# Tuning an antibody Fv against an acyl carrier protein

The starting design was an antibody Fv modelled against an acyl carrier protein from Magnetococcaceae. All structures here were computed, and each effect on binding was judged from a model's assessment of the interface, with nothing measured. Residues are numbered sequentially along each chain.

Target: MSATDAAFTAIRETLSEIIANRGETPPEITLETSVRETVVLDSFEWAEFAIAIELKLGADPFDRMRERNADIHRVADIVALFDPA

Starting Fv: VH: DVQLQESGPSLVKPSQTLSLTCSVTGDPSPTADWSWIRKFPGNRLEYMGFVNFFGDIYYNPSLKSRISITRDTSKNQYYLDLNSVTTEDTATYYCANDFSGYWGQGTLVTVSA VL: DIVLTQSPATLSVTPGNSVSLSCRASQSVSKYLHWYQQKSHESPRLLIKYASELMSGIPSRFSGSGSGTDFTLSINSVETEDFGMYFCQQTKTYPYTFGGGTKLEIK

In silico complex, binder last:
Amino acid sequence: MSATDAAFTAIRETLSEIIANRGETPPEITLETSVRETVVLDSFEWAEFAIAIELKLGADPFDRMRERNADIHRVADIVALFDPA
Amino acid sequence: DVQLQESGPSLVKPSQTLSLTCSVTGDPSPTADWSWIRKFPGNRLEYMGFVNFFGDIYYNPSLKSRISITRDTSKNQYYLDLNSVTTEDTATYYCANDFSGYWGQGTLVTVSA
Amino acid sequence: DIVLTQSPATLSVTPGNSVSLSCRASQSVSKYLHWYQQKSHESPRLLIKYASELMSGIPSRFSGSGSGTDFTLSINSVETEDFGMYFCQQTKTYPYTFGGGTKLEIK
């Protein structure tokens, strides 16, 4: 499994788990899924996401977002935070 | 150890713009959302709007023609403008950090001729 | 907008007794219902998120339950420091809304 595939898998699974924990059915999540319109988490849930991803992938995605001044709109943008800088 | 403090005028005349600043100190979460909420006389709370950590801004539809929320992340400051105020806008205004569940101390703004 | 109806409006209790506060939503908010406490001359403080998740630093005598439209905040063995206003808030559907509050006061 490539590093991009592993990052996408971890991110998709974590988003699905957070949505399922609300008591909702998670939607299909793809690289093109909007995190601002389609998969909309609140700030508590984004914090849970960040903790889970750090555990799975070794880095906090939103620390990387800030360090890289990245503009996040879609799942692919979060996945890209785990590409070599 | 995040602290929020509202600042701005305590008295505004009808038809003017109410402008408030939320100043944040400490080390807020990078996923923090920053909200404006007001409490009317009689203990009714109204959620006015927020800016999320991506920079998306959401306004209460009842206010959307009059409200503006902006931010300056380099200063850790968040701003509320409410245009064309009336006496019905008299309230205590709070900013809040949804992640921590903490609100600022609140500032009473009276709209009076 | 989703209307949250809190009852009773005022609840008088002797310290040591237990109470339950009701919040009812005009339509389902799933578990996107949160409880705040506001003591006299203080800012609101989040007690419970997502209907039942107790916030760090909040005493275990507080608990929340419910899903959908009917929600309850319970305080087991009320202490004198618990008196004040309690508000529910929904974050399922924008605009987010608050209930009218319940005043918990000494009997």
């Amino acid at each position: 499994m490539s590093a991009t595939d592993a990052a996408f898998t971890a991110i998709r699974e974590t988003l699905s788990e957070i949505i399922a924990n609300r008591g909702e059915t998670p939607p299909e999540i793809t690289l093109e899924t909007s995190v601002r319109e389609t998969v909309v988490l609140d700030s508590f849930e984004w914090a849970e996401f960040a903790i889970a991803i750090e555990l799975k992938l070794g880095a906090d995605p939103f620390d990387r977002m800030r360090e890289r001044n990245a503009d996040i709109h879609r799942v692919a943008d979060i996945v890209a935070l785990f590409d070599p800088a | 150890d995040v602290q929020l403090q509202e600042s701005g005028p305590s008295l505004v005349k009808p038809s003017q713009t109410l402008s408030l600043t939320c100043s944040v100190t400490g080390d807020p979460s990078p996923t923090a959302d920053w909200s404006w909420i007001r409490k009317f006389p009689g203990n009714r709370l109204e959620y006015m709007g927020f800016v999320n950590f991506f920079g998306d801004i959401y306004y209460n539809p009842s206010l959307k023609s009059r409200i503006s929320i902006t931010r300056d992340t380099s200063k850790n400051q968040y701003y509320l403008d409410l245009n064309s105020v009336t006496t019905e806008d008299t309230a205590t205004y709070y900013c809040a950090n949804d992640f921590s569940g903490y609100w600022g101390q609140g500032t009473l703004v009276t709209v009076s001729a | 907008d989703i209307v949250l109806t809190q009852s009773p409006a005022t609840l008088s209790v002797t310290p040591g007794n237990s109470v339950s506060l009701s919040c009812r939503a005009s339509q389902s908010v799933s578990k996107y219902l949160h409880w705040y406490q506001q003591k006299s001359h203080e800012s609101p403080r989040l007690l419970i998120k997502y209907a039942s998740e107790l916030m760090s630093g909040i005493p275990s005598r507080f608990s929340g339950s419910g899903s959908g439209t009917d929600f309850t905040l319970s305080i087991n063995s009320v202490e004198t420091e618990d008196f004040g206003m309690y508000f529910c808030q929904q974050t399922k559907t924008y605009p987010y809304t608050f209930g009218g509050g319940t005043k918990l006061e000494i009997k």

The VH loops covered a largely hydrophobic patch around target W46 and F62, while VH D56 formed a salt bridge with target R36. VH F99 and VL L46, K49 and Y50 gathered around target F44, and other VL residues reached target R22, E24 and D42. Each mutant was built on the best design so far, called the template, and compared with it.

## VH F54Y, VH F99M and VL Y50A

VH F54, in CDR-H2, nestled among target V35, R36, W46 and I72. VH F99 touched target S43, F44 and A47, and VL Y50 lay against target F44 and hydrogen-bonded to D42.

Replacing all three was predicted to destabilize the complex severely. No reliable pose emerged, so the damage could not be traced to any one replacement.

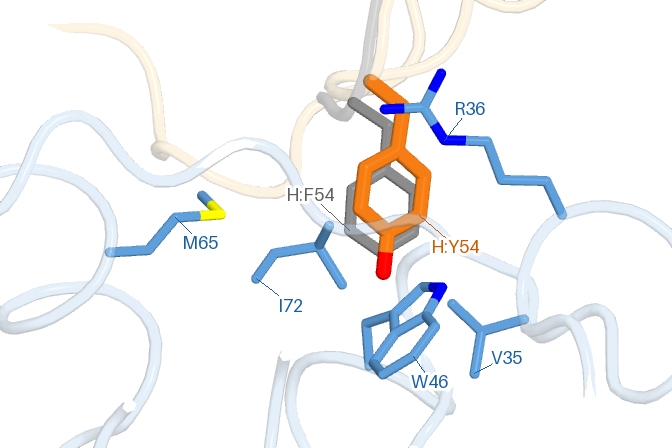
VH F54Y near target V35, R36, W46, M65 and I72, with the old side chain gray, the new one orange and the target blue. Each close-up shows one of several predicted models, with close polar atoms joined by dashes; the text follows the consensus of the predictions, so the two can differ.

## VH F54Y and VL Y32E

This mutant paired the same tyrosine with a replacement of VL Y32, which leaned on and hydrogen-bonded to target R22.

It too was expected to hurt badly. Glutamate could in principle pair with arginine, but the model found no convincing arrangement in which to check.

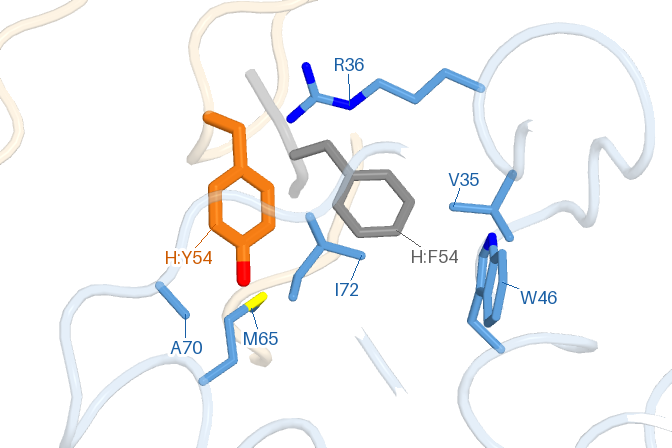
VH F54Y laid onto the template's pose, among target V35, R36, W46, M65, A70 and I72.

## VH D33N, VH F54Y and VL Y32H

VH D33, in CDR-H1, rested against target S43. It lost its charge here, alongside VH F54Y and a histidine at the VL position facing target R22.

The prediction was again strong destabilization, with an uncertain pose. VH F54Y was common to all three mutants so far, suggesting that its hydroxyl suited the greasy pocket poorly, though it was never tested alone.

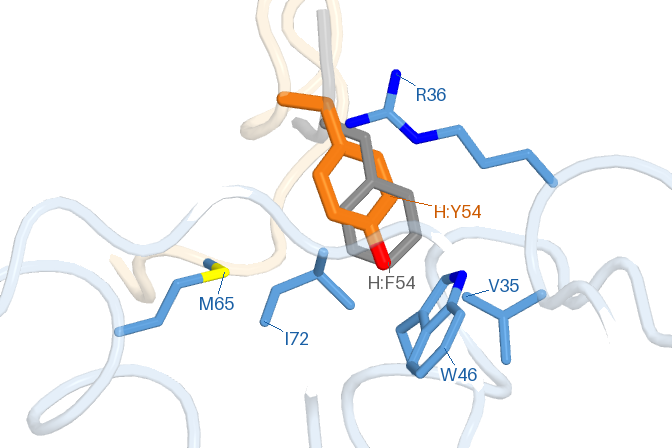
VH F54Y beside target V35, R36, W46, M65 and I72.

## VH P30Y and VH T31G

Both CDR-H1 residues touched target F62, and VH T31 also met target W46.

The pair was expected to hurt. VH Y30 lay instead against target A47, A50 and I51 and hydrogen-bonded to E54, while VH G31 only grazed the surface. VL K31 and K49 also gained contacts, but these apparently did not make up for the loosened hold on the target's two aromatic rings.

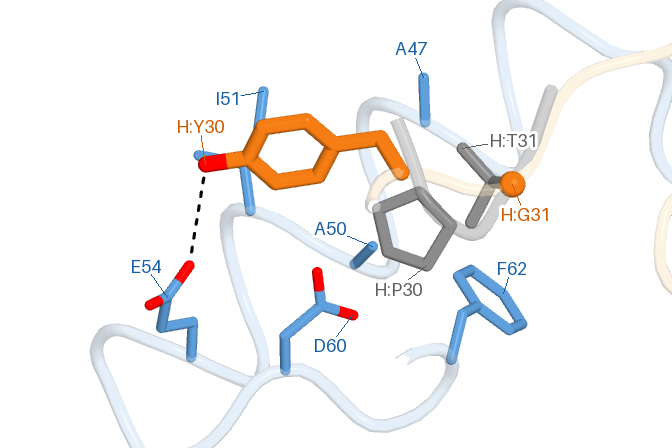
VH P30Y and T31G near target A47, A50, I51, E54 and F62, with the old binder laid onto the new pose.

## VH F54V, VH S100A and VL Y32F

Here the ring in the target V35/I72 pocket shrank to valine. VH S100, which only brushed target F44, and VL Y32, beside target R22, each lost a hydroxyl.

A large loss of stability was predicted, and the Fv could not be placed with confidence. Valine may have been too short to fill the pocket, although the other replacements clouded that reading.

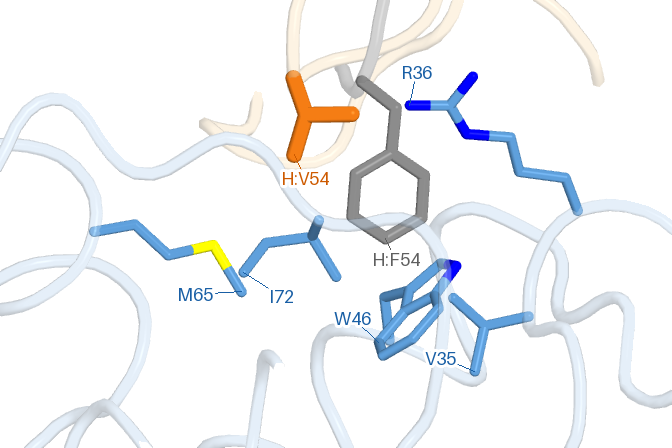
VH F54V with target V35, R36, W46, M65 and I72.

## VH F53E and VH Y58E

VH F53 sat against target W46, F62 and M65, whereas VH Y58 hardly reached target R36.

The two glutamates were expected to hurt greatly. There was no dependable pose to inspect, but burying a carboxylate among nonpolar side chains would plausibly be costly.

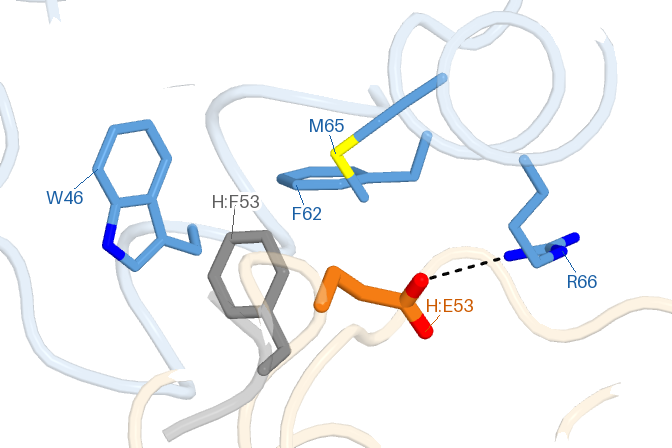
VH F53E facing target W46, F62, M65 and R66.

## VL K92I

VL K92, in CDR-L3, formed a salt bridge with target E24.

Predicted stability was essentially unchanged, and the template stayed. Isoleucine made no lasting contact, so the salt bridge probably contributed little, as is common for exposed ion pairs.

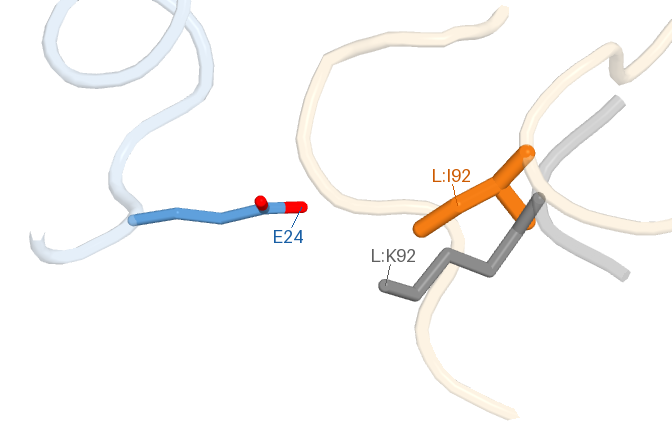
VL K92I and target E24.

## VH F53L

This mutant changed only the phenylalanine lying against target W46, F62 and M65.

Leucine was predicted to stabilize the complex, and the mutant became the template. It kept target W46 and F62 but gave up M65, while VH T31 gained target A47 and VH F54 gained target F62. A smaller hydrophobic side chain seemingly let its neighbors settle closer.

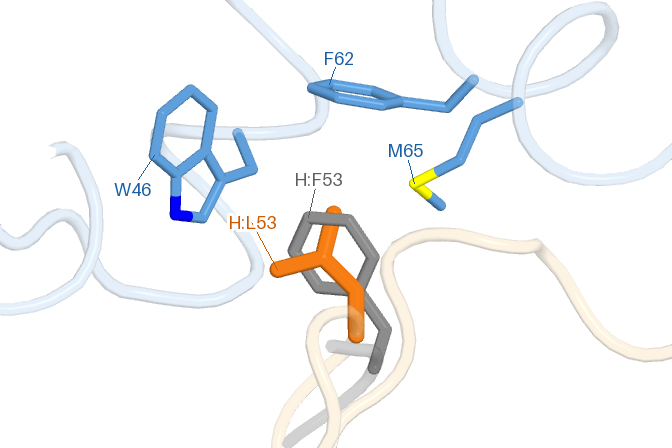
VH F53L against target W46, F62 and M65.

## VH T31F, VH L53F and VL Y96F

VH T31 now touched target W46, A47 and F62, with a backbone hydrogen bond to S43. VH L53 shared the two aromatic partners, and VL Y96 had no stable contact.

Three phenylalanines were predicted to be strongly destabilizing. VH F31 added target A50 but lost the hydrogen bond, VH F54 lost target F62 and M65, and VH F99 lost target F44. The two new VH rings may have crowded the patch and displaced their neighbors.

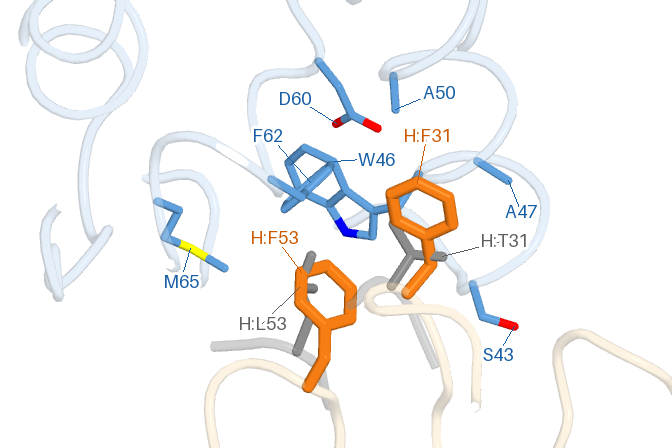
VH T31F and L53F around target S43, W46, A47, A50, F62 and M65.

## VH D33N, VH F99P and VL T91V

VH D33 touched target S43, and VH F99, in CDR-H3, touched both S43 and F44. VL T91 had no consistent partner.

Together the replacements were expected to help, and all three entered the template. Proline kept both contacts, VH N33 only skimmed target S43, and VL V91 remained out of steady reach. The contacts did not explain the gain. A stiffer loop or less negative charge near this acidic target might have contributed.

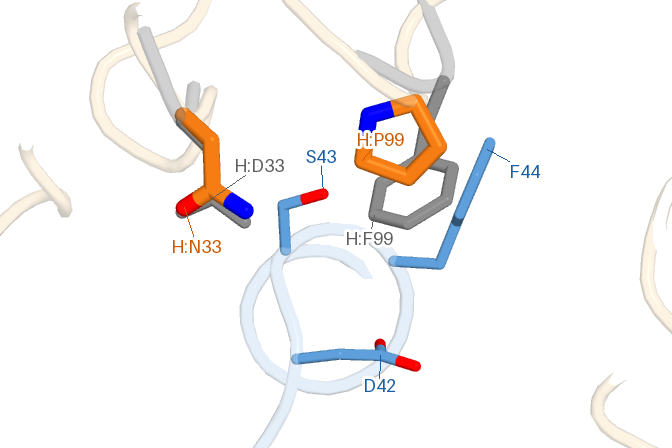
VH F99P and D33N near target D42, S43 and F44.

## VH N33R

The asparagine that skimmed target S43 became a long, positively charged arginine.

This single replacement was predicted to destabilize the complex sharply, leaving no trustworthy pose. The site presumably had room for aspartate or asparagine but not for something this large.

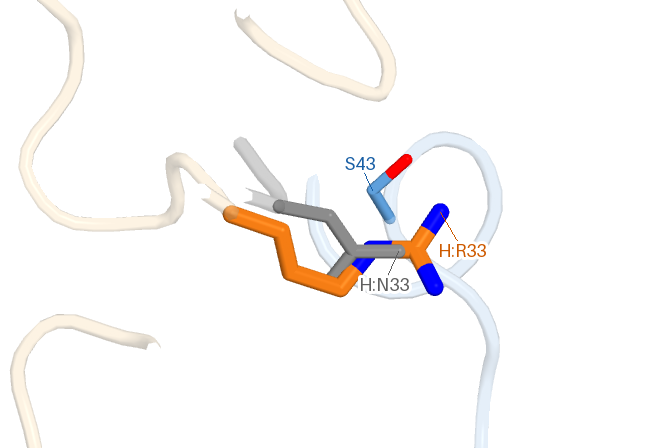
VH N33R laid onto the template's pose, beside target S43.

## VH N33D and VH L53R

VH N33, near target S43, reverted to aspartate, and arginine replaced the leucine on target W46 and F62.

The combination was expected to hurt. VH D33 regained its contact with target S43 and VH D98 reached target F44, but VH R53 held only target W46. Charge in the hydrophobic patch was a likely cause, though the reversion could have shared the blame.

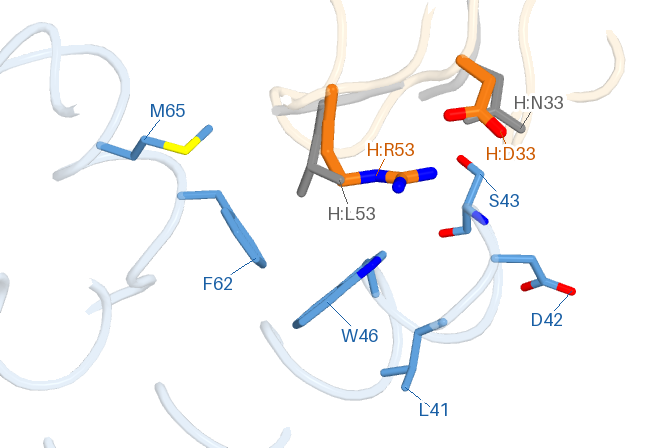
VH L53R and N33D with target D42, S43, W46, F62 and M65.

## VH D27E, VH P28Y and VH T31R

In this template, VH D27 formed a salt bridge with target R66, and the backbone of VH P28 hydrogen-bonded to the same arginine. VH T31 touched target W46, A47 and F62.

The model predicted heavy destabilization. VH E27 and Y28 both lost hold of the target, while VH R31 found a salt bridge to target D60 but left W46. Reshaping CDR-H1 seemed to cost more than one new ion pair could repay.

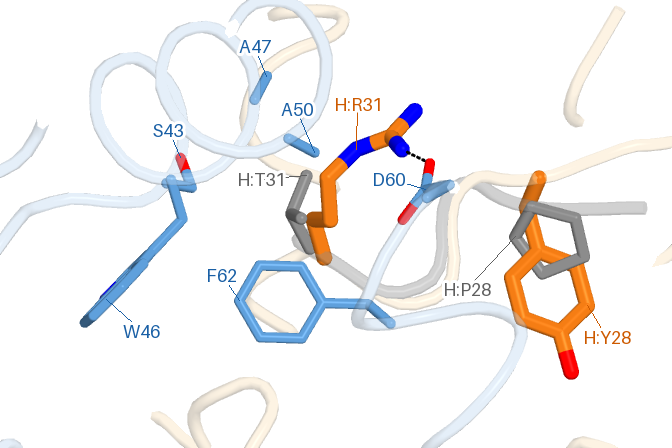
VH T31R and P28Y near target W46, A47, A50, D60 and F62.

## VH L53Q and VH D56A

VH L53 lay on target W46 and F62, and VH D56 supplied the salt bridge to target R36.

Changing both was expected to hurt a great deal. Glutamine shifted from target W46 toward M65, alanine touched R36 without pairing with its charge, and CDR-H1 let go of target R66. Either the added polarity or the missing salt bridge could have been responsible.

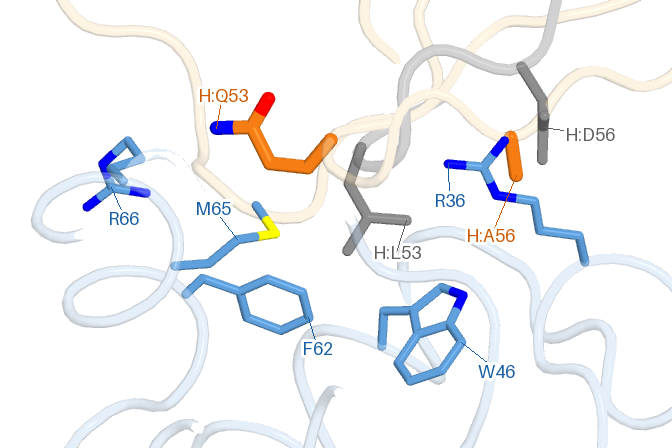
VH L53Q and D56A with target R36, W46, F62, M65 and R66.

## VL Y32Q and VL Y50S

VL Y32 rested on target R22, while VL Y50 touched target F44 and hydrogen-bonded to D42.

Removing both rings was predicted to stabilize the complex, and both replacements were kept. VL Q32 took over the hydrogen bond to target D42, VL S50 made no steady contact, and VL K92 came close to the like-charged target R22. Less bulk may have let VL sit more comfortably, though neither replacement was isolated. Earlier mutants at these positions had all changed VH F54 too, which may explain their different fate.

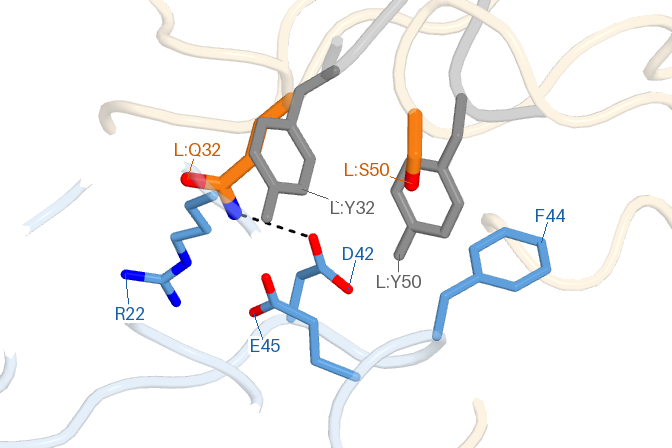
VL Y32Q and Y50S near target R22, D42, F44 and E45.

## The resulting design

That mutant was the best overall, with a confidently modelled interface and far greater predicted stability than the start. It carried VH D33N, F53L and F99P, plus VL Y32Q, Y50S and T91V.

Final Fv: VH: DVQLQESGPSLVKPSQTLSLTCSVTGDPSPTANWSWIRKFPGNRLEYMGFVNLFGDIYYNPSLKSRISITRDTSKNQYYLDLNSVTTEDTATYYCANDPSGYWGQGTLVTVSA VL: DIVLTQSPATLSVTPGNSVSLSCRASQSVSKQLHWYQQKSHESPRLLIKSASELMSGIPSRFSGSGSGTDFTLSINSVETEDFGMYFCQQVKTYPYTFGGGTKLEIK

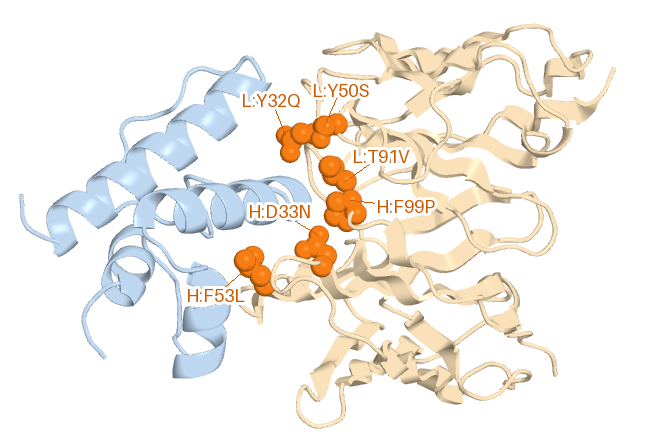
The final complex, with the target pale blue, the binder pale orange and side chains that differ from the start as orange spheres.

## What this target wants

The predictions favored compact, mostly nonpolar coverage of target W46 and F62 by VH P30, T31 and L53, with leucine preferred over phenylalanine at VH 53. Beside them, VH F54 filled the pocket at target V35 and I72, and VH D56 paired with target R36. Every mutant that altered either was predicted to be much less stable, though always with other replacements present.

Around target S43 and F44, the favored design used small residues, VH N33 and P99, supported by VL H34, L46 and K49. A neutral hydrogen-bonding side chain, VL Q32, served target D42, while the salt bridge to target E24 appeared dispensable.

The predictions argued against arginine at VH 33 and, less cleanly, against polar or charged side chains at VH 53 and bulky ones in CDR-H1. New contacts at the rim did not appear to repay a weaker fit on the hydrophobic patch.